Side-chain swaps in a minibinder against a Nudix hydrolase domain-containing protein

The target is a Nudix hydrolase domain-containing protein from Actinomycetes.

Target sequence: MSLFDDTVLVLKGYEDQEELREAYLGHLEAHPDGTWKSCHAGHITASALVVDPERGQVLLTLHKKLRMWLQMGGHCEPGDATLAAAALREATEESGIPGLTLLPGGPVRLDRHPIPAPCHWHFDVQYAVVAPPGAVHAISDESLDVRWFGYDEVADVADESVVRLLEATRSRL

Starting binder sequence: MTVKELTKKQRKEMSKYVAKKLKEMAKIFRKNFPFDEAKDPKKYKKEFKEAMKLHREIYITMYIEMVSQ

Folding the sequences together gives this model.
Amino acid sequence: MSLFDDTVLVLKGYEDQEELREAYLGHLEAHPDGTWKSCHAGHITASALVVDPERGQVLLTLHKKLRMWLQMGGHCEPGDATLAAAALREATEESGIPGLTLLPGGPVRLDRHPIPAPCHWHFDVQYAVVAPPGAVHAISDESLDVRWFGYDEVADVADESVVRLLEATRSRL
Amino acid sequence: MTVKELTKKQRKEMSKYVAKKLKEMAKIFRKNFPFDEAKDPKKYKKEFKEAMKLHREIYITMYIEMVSQ
């Protein structure tokens, strides 16, 4: 099964945000390359919120260009067998934490947003991953900083989209 | 839809929306920027200008999406 086919199945199984979900499915129907960066009309991205539920904390990355604390994520690669695997790979690479595990039940949220210069759309599919106890993170080349935030701190440092992602994640924990 | 296709009323509304969002983003930037302004004010000013420019593009695009629905 291709990454494209997996992504369609994931979206069909997602039972929230119906209007946005249908926009994602319609985009993929129109663009067979819609899971790849090369699709300039807009493309699927995979991201994950890294959580430590025992400490009530999330790991965020300070994006080098945007100067915003964000969940971890990026573009799909040819070696990604599933969208969930892409999200897990991105979270592992950006956090430097081995042994992250996907939260069961598929994506926790969808978020479609523009990316500047040149402006194009990311159709982000957002997962949650759980960090093992005592996890130690590292800073990636794409990040100015990687830091743990308590759930109550997120609204002070991140925008509404990250706050909504946290809320959706917590409802599934 | 593009900025050129907006009505005069919509362009005024866009300007207010973008200004509000940029003000909010500037506060977040000051909290989140890991570099002490006092140690290198020129670098801080450059990074601030670049971040605000990128976010302006985002907020314009988001306004156009909102009114296109």

All structures and outcomes here are computed rather than measured, with each effect judged by comparing predicted interfaces.

1. Swapping the binder's asparagine 32 to glutamate is predicted to be severely damaging. In the starting design, which serves as the baseline, this loop residue rests against the target's Trp69 and Val157, hydrogen bonding to Trp69 and to the backbone of Val157. The mutant cannot be placed reliably on the target. Glutamate is longer, is charged and cannot donate a side-chain hydrogen bond, any of which may matter.

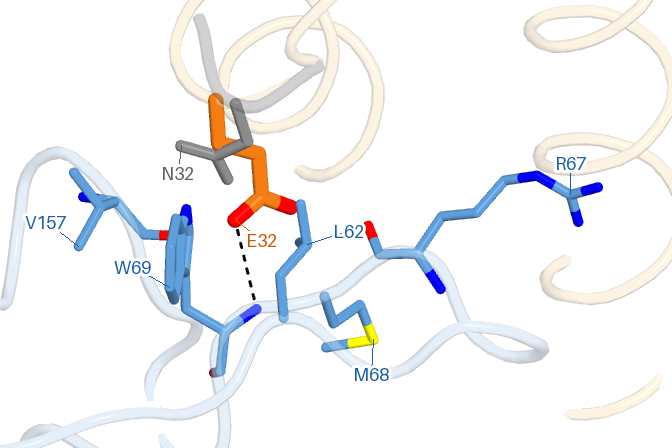
Asparagine 32 to glutamate near target Trp69 and Val157, with the old side chain in gray, the new one in orange and target residues in blue. These views use one predicted model apiece and draw its polar contacts as dashes; the text follows the consensus of the predictions, so the two can differ.

2. Changing leucine 54 to arginine and threonine 61 to glutamine gives a poorer predicted binder. In the baseline's second helix, Leu54 lies against target Lys65 and Pro116, and Thr61 against target Pro114, Cys119 and Trp121. No dependable arrangement emerges for the mutant. Long polar side chains may suit this largely nonpolar surface badly, but the two effects cannot be separated here.

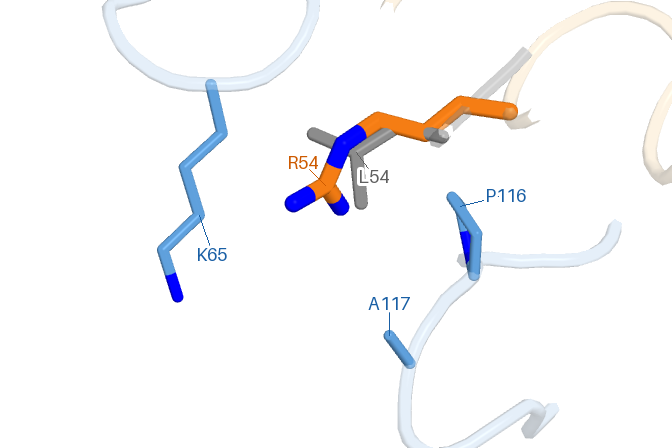
Leucine 54 to arginine, with target Lys65, Pro116 and Ala117.

3. The swap of glutamate 65 to aspartate is predicted to be beneficial, and this mutant becomes the baseline. Near the end of the second helix, either acid forms a salt bridge with target Arg112 and touches target Trp121. The unchanged contacts do not explain the gain, though a shorter side chain may lose less freedom on pairing.

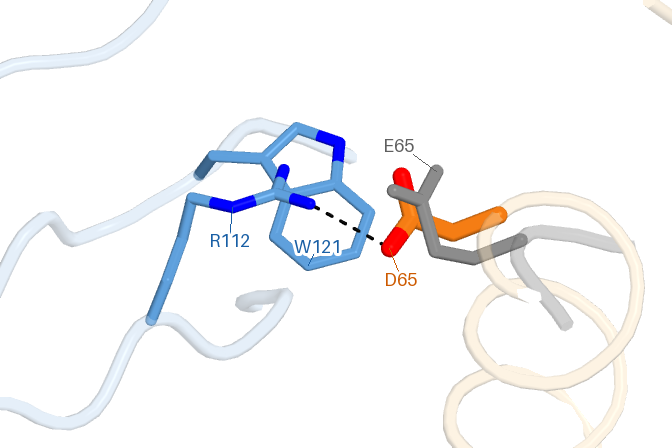
Glutamate 65 to aspartate, with target Arg112 and Trp121.

4. Changing aspartate 65 to tyrosine is expected to hurt greatly. The mutant's position on the target is uncertain, so its contacts are unknown. Tyrosine carries no negative charge, making loss of the salt bridge to target Arg112 a likely contributor.

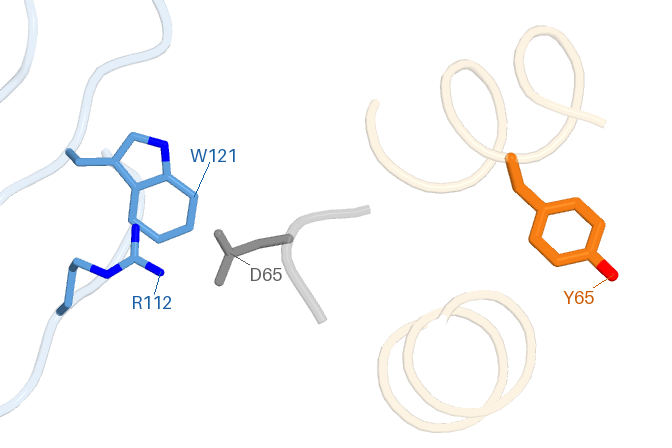
Aspartate 65 to tyrosine, overlaid on the earlier design's pose beside target Arg112 and Trp121.

5. Together, isoleucine 28 to leucine and lysine 31 to phenylalanine are predicted to be advantageous, and both first-helix swaps join the baseline. Where Ile28 touches target Met68 and Val157, Leu28 lies along target Val157, Ala158 and Asp159. Phe31 gives up the lysine's salt bridge to target Asp156, but meets target Val157 and hydrogen bonds through its own backbone to target Trp69. Binder Asn32 loses its bond to the Val157 backbone. Better nonpolar packing may be responsible, although this mutant cannot assign the gain to either swap.

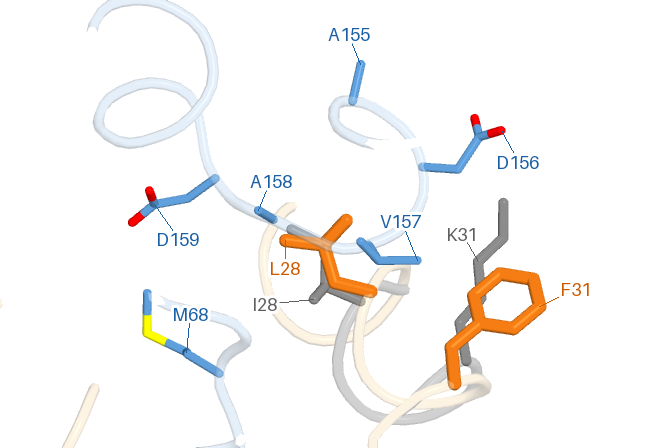
Isoleucine 28 to leucine and lysine 31 to phenylalanine, with target Met68 and Ala155 through Asp159.

6. Swapping glutamate 57 to tyrosine is predicted to be neutral, so the baseline keeps glutamate. Both side chains reach from the second helix to target Pro116, while binder Thr61 loses contact with target Cys119 in the mutant. The charge at position 57 appears dispensable.

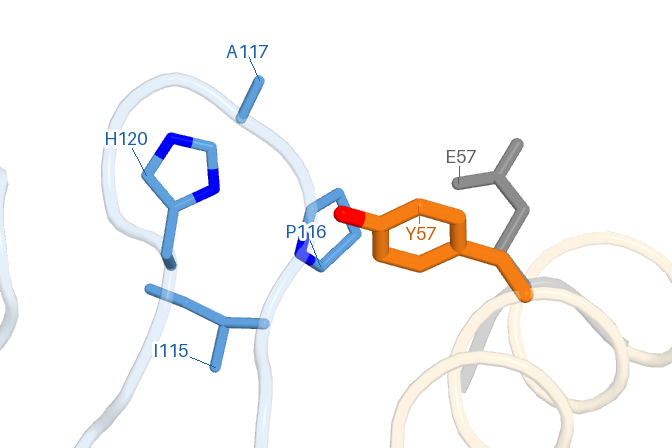
Glutamate 57 to tyrosine, with target Ile115, Pro116, Ala117 and His120.

7. The mutant combining phenylalanine 29 to alanine with aspartate 65 to tryptophan is a poorer predicted binder. Phe29, in the first helix, leans on target Arg67, whereas alanine makes no lasting contact. Trp65 still touches target Arg112 and Trp121 but cannot form the salt bridge. Either loss could account for the result, which comes despite a new contact between binder Phe31 and target Asp156.

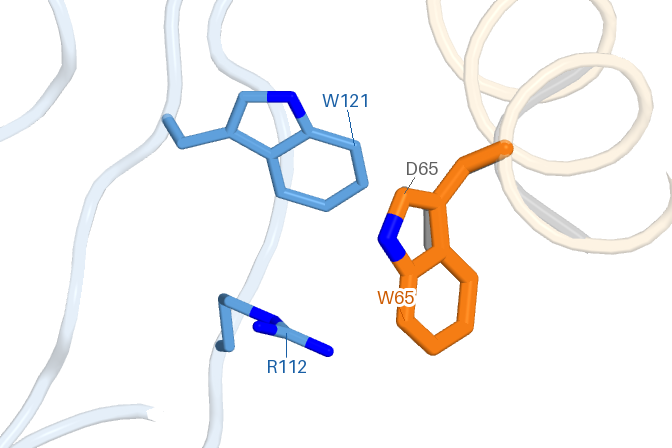
Aspartate 65 to tryptophan, with target Arg112 and Trp121.

8. Changing leucine 28 to glutamine is predicted to be deleterious. Packing along target Val157, Ala158 and Asp159 gives way to a hydrogen bond with the Ala158 backbone. Binder Asn32 shifts from target Arg67 toward Trp69 and Val157, and binder Met25 and Ile58 lose touch with target Met68 and Pro114, respectively. A polar bond seems an inadequate substitute for nonpolar contact here.

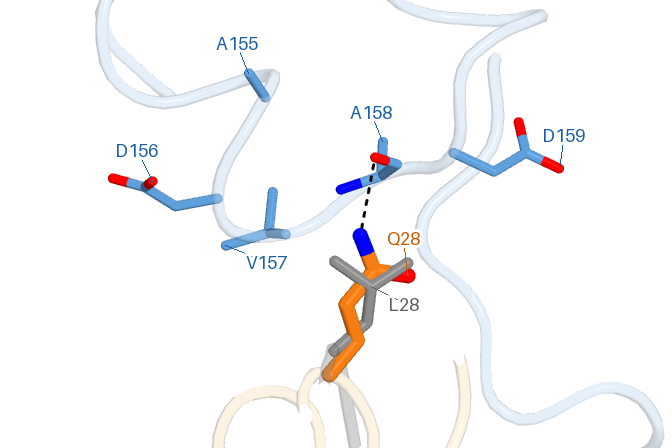
Leucine 28 to glutamine, with target Ala155 through Asp159.

9. On its own, threonine 61 to glutamine is expected to hurt. Glutamine keeps the contacts with target Pro114 and Cys119 but loses Trp121, while binder Phe33 and Ala51 part from target Arg67. The compact, branched threonine probably fits this patch better, which may also explain part of the result for mutant 2.

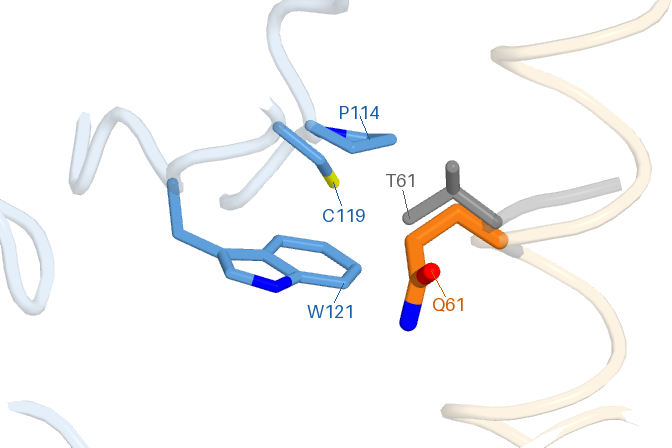
Threonine 61 to glutamine, with target Pro114, Cys119 and Trp121.

10. Pairing leucine 28 to glutamine with glutamate 47 to phenylalanine is predicted to be damaging. Of the leucine's target partners, Gln28 retains only Ala158. In the second helix, Phe47 touches target Arg67 and Leu144 and bonds to Arg67 through its backbone, while the salt bridge passes from binder Glu47 to Glu50. Binder Asn32 loses its packing against target Leu62 and Arg67 and its bond to target Trp69. Because Gln28 is unfavorable by itself, the effect of Phe47 remains unclear.

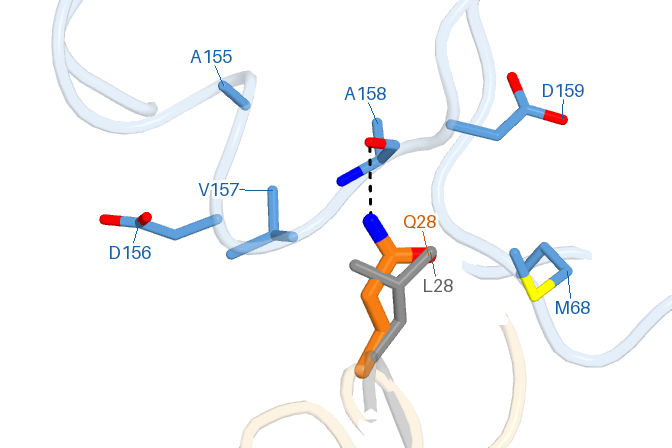
Leucine 28 to glutamine, with target Met68 and Ala155 through Asp159.

11. Swapping phenylalanine 29 to valine yields a better predicted binder, which becomes the baseline. Valine preserves the contact with target Arg67, although binder Ala51 loses its own. The contacts offer no clear reason for the gain; perhaps a smaller nonpolar group sits more easily beside the arginine.

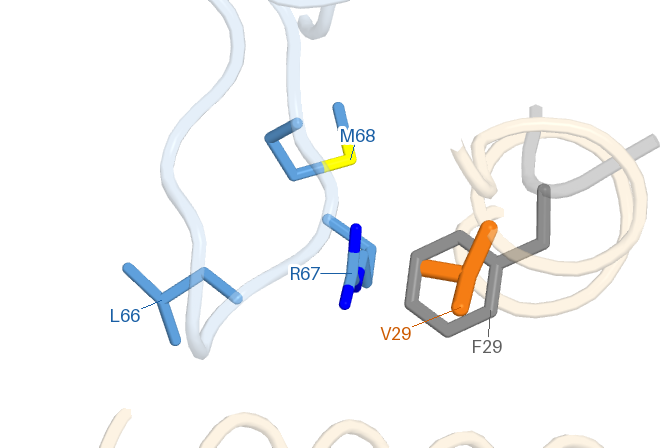
Phenylalanine 29 to valine, with target Leu66, Arg67 and Met68.

12. The swaps phenylalanine 33 to leucine and aspartate 65 to glutamine are jointly expected to hurt. In the binder's loop, Leu33 touches target Arg67 as phenylalanine does. Gln65 stays against target Trp121 but lacks the salt bridge to Arg112. The missing charge is the likelier cause, given the other mutants at position 65, but Leu33 may contribute.

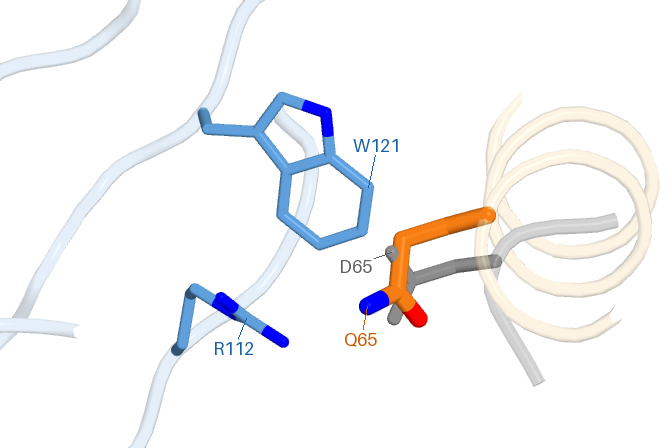
Aspartate 65 to glutamine, with target Arg112 and Trp121.

13. With asparagine 32 to leucine and glutamate 57 to aspartate, the mutant is a far poorer predicted binder. Baseline Asn32 nestles against target Leu62 and Arg67 and hydrogen bonds to Trp69 and the Arg67 backbone. Leucine merely touches target Trp69 and Val157. The shorter Asp57 falls away from target Pro116, while binder Ala51 regains target Arg67. Both swaps may contribute, though mutant 1 also suggests that position 32 is sensitive.

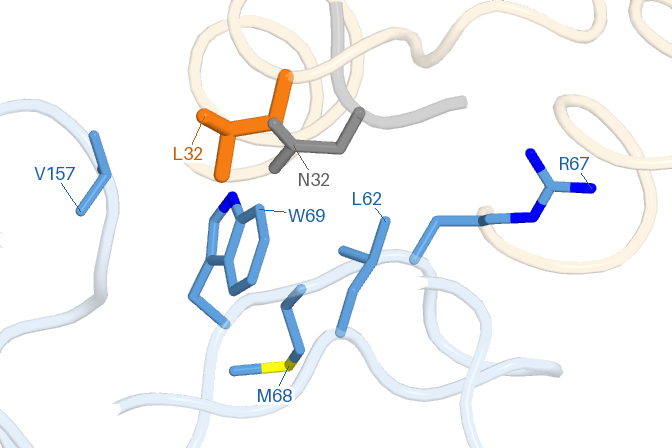
Asparagine 32 to leucine, with target Leu62, Arg67, Trp69 and Val157.

14. Combining phenylalanine 33 to histidine with threonine 61 to glutamine is predicted to be deleterious. His33 trades packing against target Arg67 for a hydrogen bond, and Gln61 again loses target Trp121. Since Gln61 alone is unfavorable, this says little about histidine.

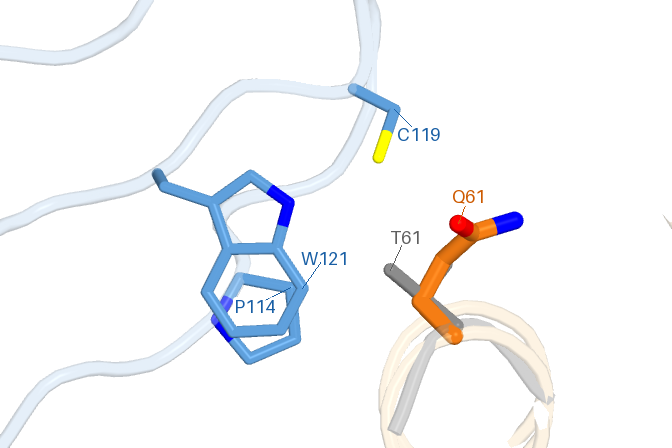
Threonine 61 to glutamine, beside target Pro114, Cys119 and Trp121.

15. Returning leucine 28 to isoleucine is predicted to be tolerated, with no real change, and the baseline keeps leucine. Isoleucine holds on to target Val157 and Ala158 but not Met68 or Asp159. Either nonpolar isomer seems adequate, suggesting that Phe31 supplies the gain in mutant 5, although position 29 has since changed.

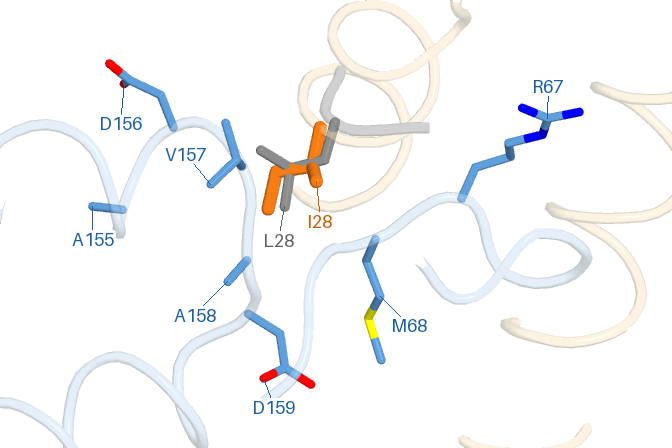
Leucine 28 to isoleucine, with target Met68, Val157, Ala158 and Asp159.

The best design overall is mutant 11, a far better predicted binder than the start, with a confidently modelled interface. It carries isoleucine 28 to leucine, phenylalanine 29 to valine, lysine 31 to phenylalanine and glutamate 65 to aspartate.

Final binder sequence: MTVKELTKKQRKEMSKYVAKKLKEMAKLVRFNFPFDEAKDPKKYKKEFKEAMKLHREIYITMYIDMVSQ

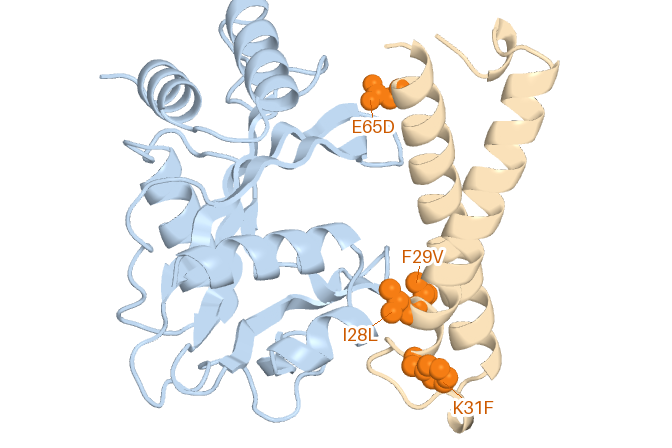
The whole final complex, with the target in pale blue, the binder in pale orange and side chains that differ from the start as orange spheres.

In the binder's first helix and loop, the predictions favor leucine or isoleucine at 28 against target Val157 and Ala158, valine at 29 beside target Arg67, and asparagine at 32 bonding to target Trp69 and the Arg67 backbone. Phenylalanine at 31 may help, though it is not among the final design's contacts.

In the second helix, they favor compact threonine at 61 against target Pro114, Cys119 and Trp121, and an acid at 65, preferably aspartate, opposite target Arg112. The modelled interface also retains binder Glu47 paired with target Arg67, binder His55 bonded to the backbone of target Leu66, and nonpolar binder Leu54, Ile58 and Met62 over the target's Pro114 and Pro116 patch, although none is varied alone. The predictions argue against glutamine at 28 or 61, against replacing Asn32, and against removing the negative charge at 65.